A nanobody against the HSP20 family molecular chaperone IbpA

The target was the HSP20 family molecular chaperone IbpA from Candidatus Competibacteraceae, possibly just one domain of it.

Target sequence: MGKNMWVDAGGAGFGPANFAEGAIKPQVDIINADGALIVQVELPGVSEQDIRLSVHQGVLTVAGDKHPHNREEWKREYYVAERAFGAFRRSINLPAGLDEDNAEADFADGVLTVRFPRIGIETLPGKPIPIRPR

Starting nanobody: QVQLVESGGGSVQAGGSLRLSCAASGSTFGIEIMGWYRQAPGKQRELVAAIEGDGPLKYADFVKGRFTISRDNAKNTVYLQMNSLKPEDTAVYYCKAEKLLRSRVRLLREYWGQGTQVTVSS

Backbone model:
């Protein structure tokens, strides 16, 4: 096996830690706005196709891989190597009352935005309309 | 809402065969991936096999060619043909479906069945 330039970059703990599982810890905001819950996840340098996004019973899971974009990355010599690469996974607990079947996600400028509408009240003729406090 | 119902579990002797079925119902449009997981007592749930579209996506290493995942023409039922069963295969087998929501970024909603028991006697 040839020398892995990721392991050799800097030699001072930057390289190996940058490729270890859990090296990427996406930062998250959870926002209550406009009758919806909005989750924003920072994923700088991640390609949209490498994001695996799922929701199950009030848990949003953001997983994927952040790759170096240069196919000859193993040939580079680094003076400083602080960027993290590799697998990421973040599970986010969501409050009750969200319409998970109609969630929408958008990715722009390195930020993943997931919008969960609140469960709307669909009424049949003659049925009471429940009121849900915020 | 998607509901998954597993069937086909039971008891067999080692070397025997079983065929598990999982039928999806409800709002099934957009189900892309279906699969089987298993959980033995005291162990974590583990992937057995998954299928995307008409072709197998992945088999766990312990399957070693003994199990075959398939999907019927309606795409709402997935099967697991289990041959050459061993006592180590004893577990509750769960069906999972991943439904693609209408979203600009790919977003999957996961659904799970209640499980079906498979018991293999030595």

Residues are numbered sequentially along each chain as shown. Structures and outcomes alike were computed, and nothing here was measured in an experiment.

Step 1. The mutations were arginine 106 to methionine and arginine 109 to tyrosine, both in the binder's long third loop, CDR3. Once they were introduced, the interaction between this binder and the target was predicted to weaken greatly, so the starting design remained the best design so far. Arg106 had only grazed the target's Leu53. Arg109 had done more, packing against Val55 and Glu100 and forming salt bridges with the acidic pair Glu100 and Asp101. The model gave no reliable placement for the variant, so its new contacts can't be read. A likely reason is that tyrosine carries no positive charge to offer those two acids, though the mutations were made together and can't be separated.

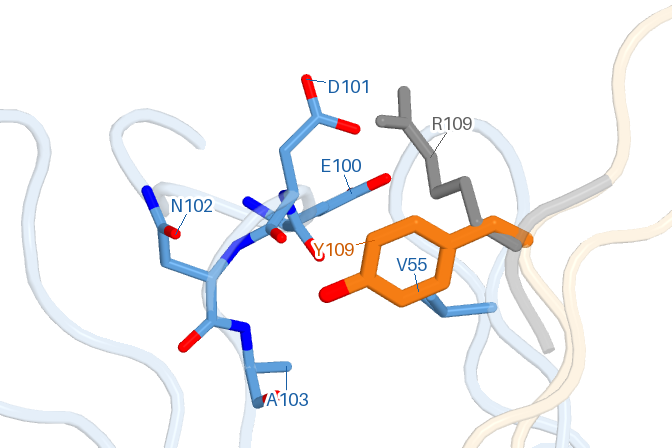
Close-up of arginine 109 to tyrosine laid onto the earlier design's pose, with the old side chain in gray, the new one in orange and target residues including Val55, Glu100 and Asp101 in blue. Throughout, dashed lines are the polar contacts of just the one model drawn; the text goes by what most predictions agree on, which may be fewer bonds.

Step 2. Next came arginine 104 to histidine with leucine 107 to arginine, again in CDR3. Against the target, this form was predicted to perform far worse than the best design so far, and neither mutation was kept. Arg104 had paired backbone to backbone with the target's Ala105 and made a salt bridge with Asp106. Leu107 had rested on Leu53, Ser54 and Ala103. No dependable pose came out for the pair. One plausible reason is that a charged arginine at 107 was a poor replacement for a greasy leucine beside Leu53, but the histidine may have contributed too.

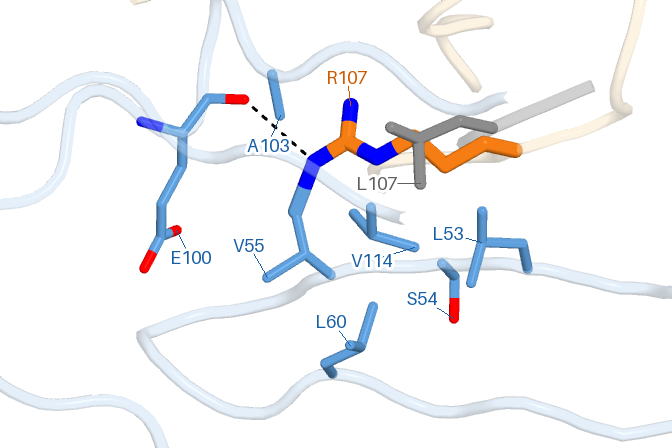
Close-up of leucine 107 to arginine, with target residues including Leu53, Ser54 and Ala103.

Step 3. Here's what leucine 101 to phenylalanine and leucine 107 to serine did to this binder: by prediction, they lowered its affinity sharply. The starting design carried on unchanged. In CDR3, Leu101 had packed against the target's Asp101, while Leu107 had covered Leu53, Ser54 and Ala103. The variant's position on the target was too uncertain to read. Serine is small and polar, so it probably gave up much of leucine's hydrophobic contact. What phenylalanine did at 101 could not be told from this pair.

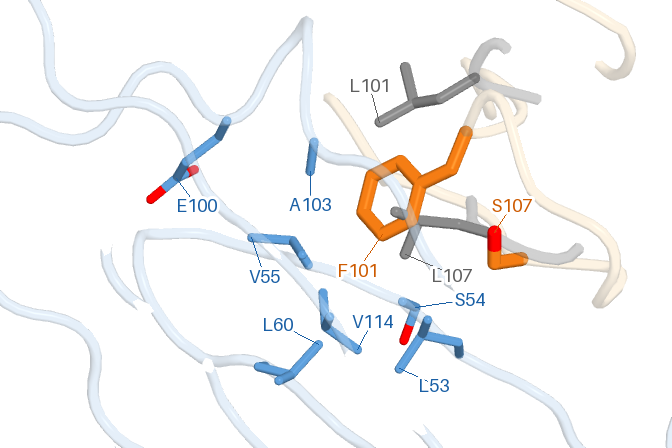
Close-up of leucine 101 to phenylalanine and leucine 107 to serine, with target residues including Leu53, Ser54, Glu100 and Ala103.

Step 4. The variant with leucine 107 to valine and arginine 109 to proline had an estimated affinity far lower than that of the best design so far, and it was set aside. Valine is still hydrophobic, only smaller than the leucine that had packed on the target's Leu53, Ser54 and Ala103. Proline was the more drastic swap, since it has no charge with which to replace Arg109's salt bridges to Glu100 and Asp101. That lost charge is a reasonable suspect, but the model gave no trustworthy pose, and the two mutations were never split.

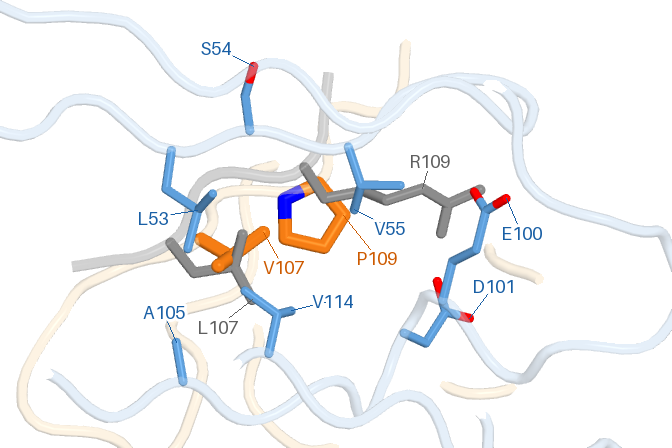
Close-up of leucine 107 to valine and arginine 109 to proline, with target residues including Leu53, Val55, Glu100 and Asp101.

Step 5. Leucine 107 to isoleucine and arginine 109 to asparagine, versus the best design so far: much weaker, by prediction. The starting design held its place. Isoleucine is about the same size as leucine and just as greasy, so the change at 107 was mild on paper. Asparagine is polar but neutral, and it could not have kept Arg109's salt bridges with the target's Glu100 and Asp101. That may be why the variant fell so far, though with no settled pose for it the contacts can't confirm this.

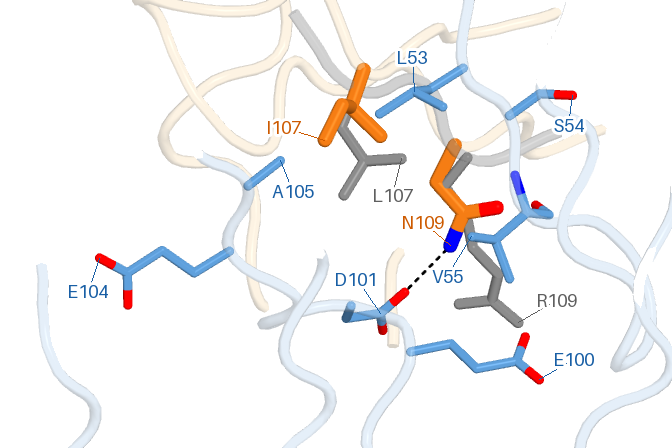
Close-up of leucine 107 to isoleucine and arginine 109 to asparagine, with target residues including Leu53, Val55, Glu100 and Asp101.

Step 6. Leucine 107 to asparagine and arginine 109 to lysine, set against the target, were predicted to be strongly unfavorable. Neither was carried forward. This time position 109 kept its positive charge, which in principle still suited Glu100 and Asp101. Position 107 went from hydrophobic to polar, where leucine had packed on Leu53, Ser54 and Ala103. Suspicion therefore leans toward the asparagine, as an inference only, because the modelled pose was unreliable and the mutations arrived together.

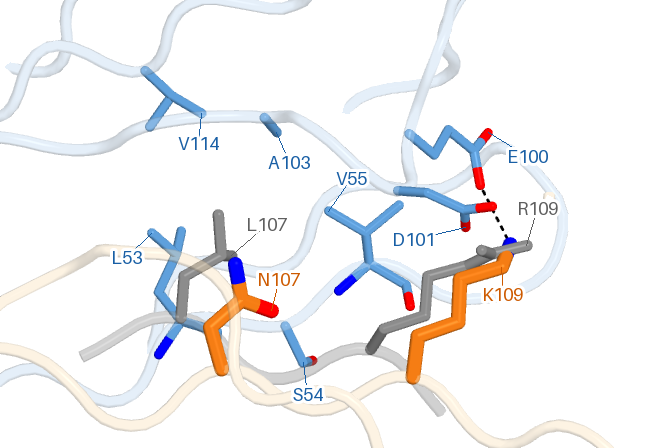
Close-up of leucine 107 to asparagine and arginine 109 to lysine, with target residues including Leu53, Ala103, Glu100 and Asp101.

Step 7. The mutations were leucine 101 to phenylalanine and tyrosine 111 to phenylalanine. Once both were in, the interaction between binder and target was predicted to weaken greatly, and the starting design stayed in front. Both CDR3 residues had met the same target residue, Asp101: Leu101 by packing, Tyr111 through a hydrogen bond. Phenylalanine lacks tyrosine's hydroxyl group, so that hydrogen bond was probably lost. The pose was too unsure to show it, and the share due to position 101 stayed open.

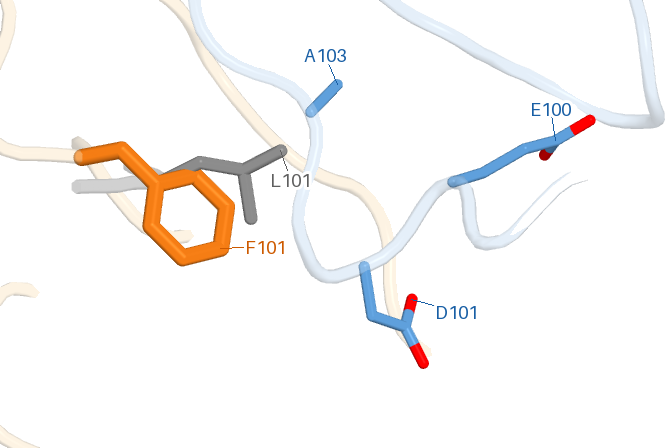
Close-up of leucine 101 to phenylalanine, with the target's Glu100, Asp101 and Ala103.

Step 8. Against the target, the form with serine 103 to asparagine and glutamate 110 to aspartate was predicted to perform worse than the best design so far, and it was dropped. Ser103 had used its side chain to hydrogen-bond to the backbone of the target's Ala105. Glu110 had paired backbone to backbone with Val55 and packed on His56. Both replacements kept the general character of the original: polar for polar, acid for acid. Aspartate's shorter side chain may have reached His56 less well, but no clear pose was available to test that.

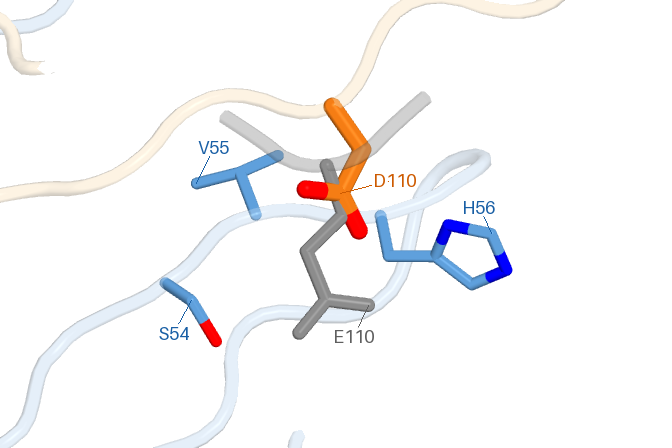
Close-up of glutamate 110 to aspartate, with the target's Ser54, Val55 and His56.

Step 9. Here's what arginine 109 to proline and tyrosine 111 to asparagine did to this binder: they lowered its predicted affinity by a large margin. The starting design was retained. Arg109 had held Glu100 and Asp101 through salt bridges, and Tyr111 had added a hydrogen bond to Asp101. Neither newcomer carries a positive charge, which is probably a handicap next to two acids. The placement was again not dependable, so it's unclear which mutation cost more.

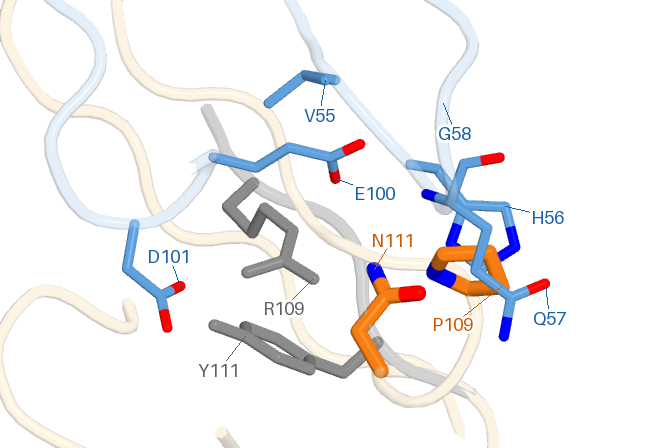
Close-up of arginine 109 to proline and tyrosine 111 to asparagine laid onto the earlier design's pose, with target residues including Val55, His56, Glu100 and Asp101.

Step 10. The variant with arginine 102 to glutamate and leucine 107 to phenylalanine had an estimated affinity higher than that of the best design so far. It took over that role, and both mutations were carried forward. Residue 102 only skimmed the target's Ala103 and Glu104, before and after. At 107 the change was plain: phenylalanine kept leucine's contacts with Leu53, Ser54 and Ala103 and added Val55, Leu60, Glu104, Val114 and Phe116. The larger aromatic ring likely filled this mostly hydrophobic patch better, although the glutamate's part was not isolated.

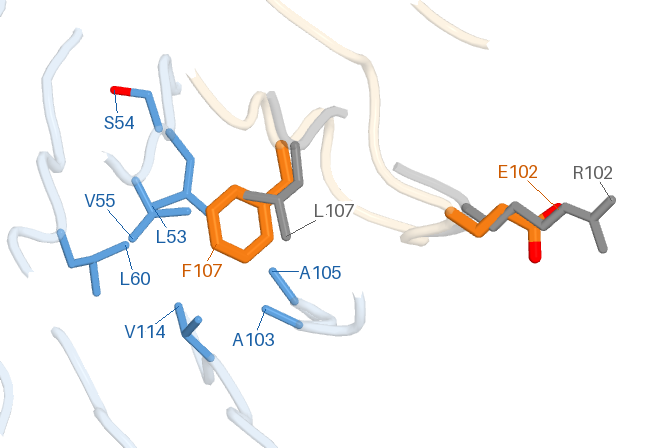
Close-up of leucine 107 to phenylalanine and arginine 102 to glutamate, with the old binder laid onto the new pose and target residues including Leu53, Val55, Leu60 and Val114.

Step 11. Leucine 101 to phenylalanine and arginine 104 to tyrosine, versus the new best design so far: much weaker, by prediction. Glu102 and Phe107 stayed; these two mutations did not. Leu101 had been packing on the target's Asp101 and Ala103, and Arg104 had kept its salt bridge with Asp106. Tyrosine can't replace that charge, which may explain part of the drop. No firm pose was found for the variant, so phenylalanine's effect at 101 was still unresolved.

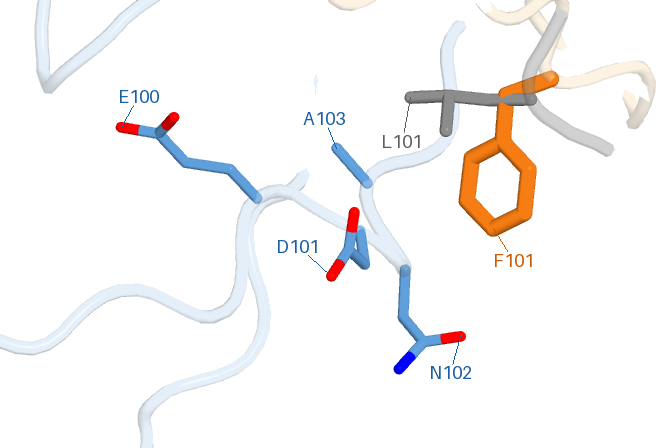
Close-up of leucine 101 to phenylalanine laid onto the earlier design's pose, with the target's Glu100, Asp101, Asn102 and Ala103.

Step 12. Leucine 108 to tyrosine and arginine 109 to lysine, set against the target, were predicted to be favorable. Both were kept, making this the best design so far. Residue 108 held its backbone pairing with the target's Leu53 and Val55, and the tyrosine side chain added packing on Arg52. Lys109 kept a salt bridge with Asp101 but no longer made one with Glu100. Elsewhere, the binder's Glu98 gained a salt bridge with Arg52, while Lys96 came near that same arginine, like charge facing like. The extra contact at Arg52 probably helped, though the pair was not separated.

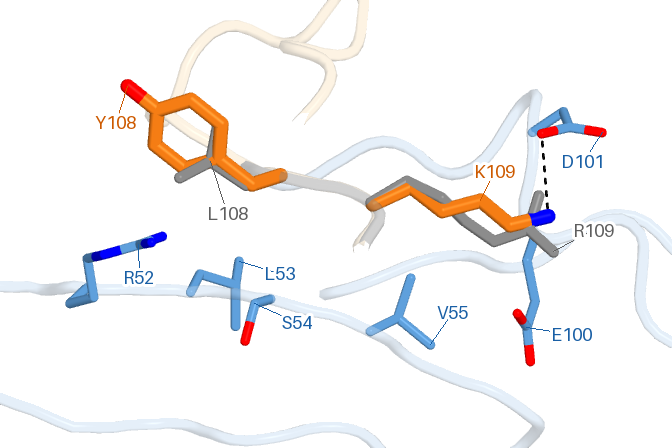
Close-up of arginine 109 to lysine and leucine 108 to tyrosine, with target residues including Arg52, Leu53, Val55 and Asp101.

Step 13. The mutations were valine 105 to arginine and glutamate 110 to glutamine. Once they were introduced, the interaction between binder and target was predicted to weaken greatly, and both were rejected. Gln110 reproduced all of Glu110's contacts with Ser54, Val55 and His56. Arg105 gained salt bridges with Glu48 and Asp106 but lost Val105's packing on Phe107 and Leu112. A bulky charged side chain was probably a poor fit for a spot that had been partly hydrophobic, and the new salt bridges evidently did not make up for the loss.

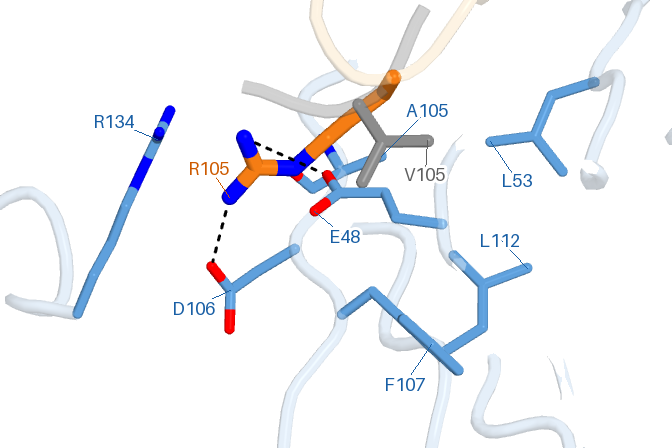
Close-up of valine 105 to arginine, with target residues including Glu48, Asp106, Phe107 and Leu112.

Step 14. Against the target, the form with phenylalanine 107 to leucine and lysine 109 to arginine was predicted to perform worse than the best design so far, so Phe107 and Lys109 stayed. Leu107 lost contact with Ser54, Val55, Leu60, Val114 and Phe116. Arg109 regained the salt bridge with Glu100 and kept the one with Asp101. With the charge contacts intact, the smaller side chain at 107 is the likelier cause, though the two changes came together.

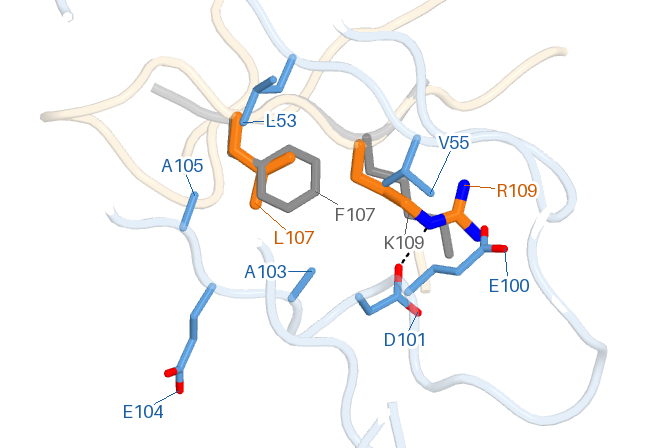
Close-up of phenylalanine 107 to leucine and lysine 109 to arginine, with target residues including Leu53, Val55, Glu100 and Asp101.

Step 15. Here's what leucine 101 to glutamine and valine 105 to tyrosine did to this binder: by prediction, they lowered its affinity sharply. The best design so far was unchanged. Gln101 traded packing on the target's Asp101 for a hydrogen bond to that residue's backbone. Tyr105 hydrogen-bonded to Asp106 but lost contact with Leu112 and the backbone pairing with Ala105. Nearby, Ser103 and Arg104 also lost their hydrogen bonds to Ala105. Tyrosine's bulk may have disturbed this stretch, but glutamine could have played a part.

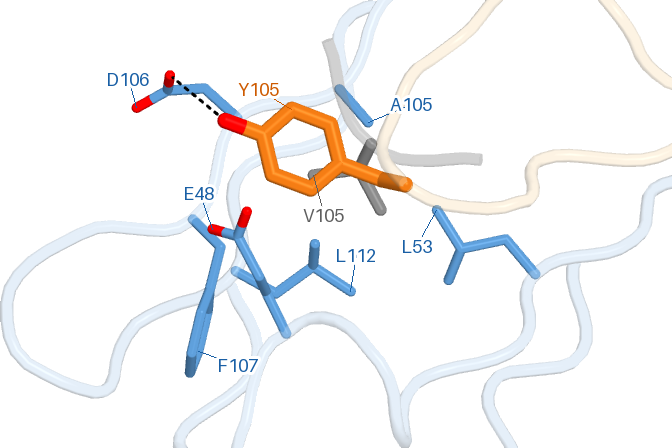
Close-up of valine 105 to tyrosine, with target residues including Glu48, Ala105, Asp106 and Leu112.

Step 16. The variant with arginine 104 to phenylalanine and tyrosine 108 to histidine had an estimated affinity lower than that of the best design so far, and it was not adopted. Phe104 kept the backbone pairing with the target's Ala105 and still packed on Asp106, but the salt bridge was gone. His108 kept its backbone pairing with Leu53 and Val55 yet lost the packing on Arg52, and Glu98's salt bridge to Arg52 vanished as well. The missing charge opposite Asp106 is one likely cause among these losses.

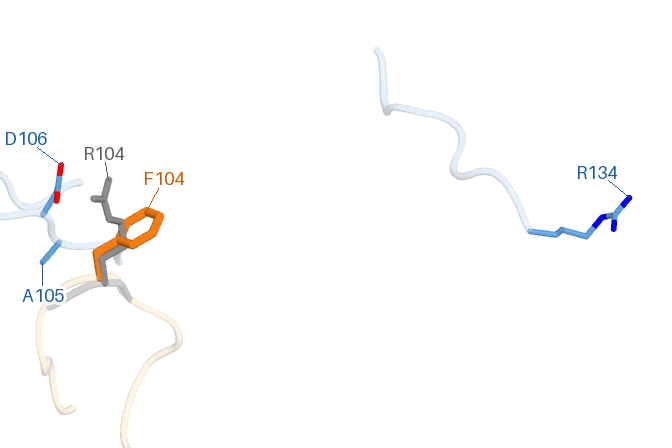
Close-up of arginine 104 to phenylalanine, with the target's Ala105, Asp106 and Arg134.

Step 17. Glutamate 102 to glutamine and serine 103 to arginine, versus the best design so far: stronger, by prediction. Both were kept. Gln102 hydrogen-bonded through its side chain to the backbone of the target's Ala105 and packed there, where Glu102 had only skimmed the surface. Arg103 made no lasting contact, and Ser103's hydrogen bond was lost. Arg104 gave up its backbone pairing with Ala105 but formed a salt bridge with Glu48, and Val105 now reached Ile51 and Leu53. Neutral glutamine probably sat more easily than glutamate near the target's Glu104, though arginine 103 can't be ruled out as a contributor.

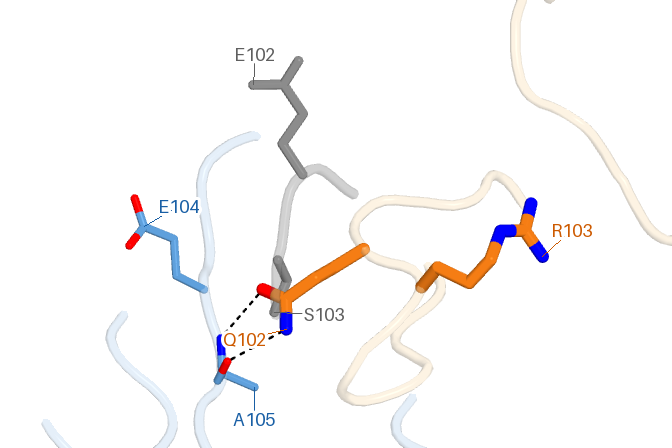
Close-up of glutamate 102 to glutamine and serine 103 to arginine, with the target's Glu104 and Ala105.

That last variant was the overall best, predicted to be far better than the starting design. It carried Gln102, Arg103, Phe107, Tyr108 and Lys109.

Final design: QVQLVESGGGSVQAGGSLRLSCAASGSTFGIEIMGWYRQAPGKQRELVAAIEGDGPLKYADFVKGRFTISRDNAKNTVYLQMNSLKPEDTAVYYCKAEKLLQRRVRFYKEYWGQGTQVTVSS

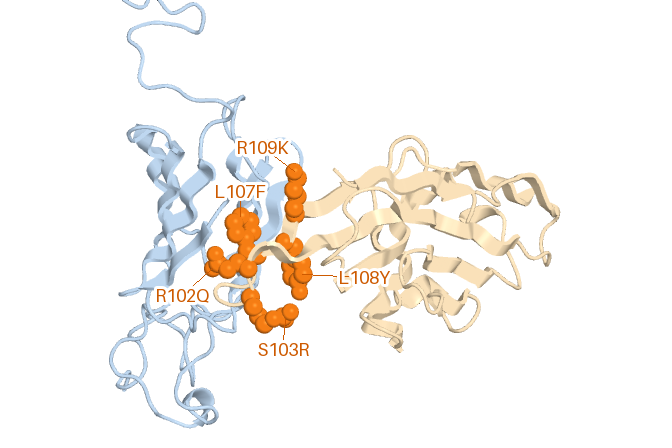
The whole final complex, with the target in pale blue, the binder in pale orange and the side chains that differ from the start as orange spheres.

What this target wants from a binder

The predictions favor a CDR3 with a hydrophobic center and charged neighbors. Position 107 faces Leu53, Val55, Leu60, Val114 and Phe116, and a large aromatic side chain looks best there. Polar or charged replacements fell in pairs, as did smaller hydrophobic ones. Position 105 favors compact, greasy valine over arginine or tyrosine.

Around that center, charge should be matched. Position 109 wants a positive side chain for Asp101 and Glu100; arginine and lysine both served, while neutral replacements appeared only in variants that did much worse. Position 104 also favors arginine, near Glu48 and Asp106. Tyrosine at 108 suits Arg52, and glutamine at 102 suits the backbone of Ala105.

Leucine at 101, glutamate at 110 and tyrosine at 111 are the safer choices, since every variant that changed them was predicted to be weaker, though always with a second mutation present. Serine's hydrogen bond at 103 seems dispensable. What to avoid, then, is polarity or lost bulk at 107, large side chains at 105, and lost positive charge at 104 or 109.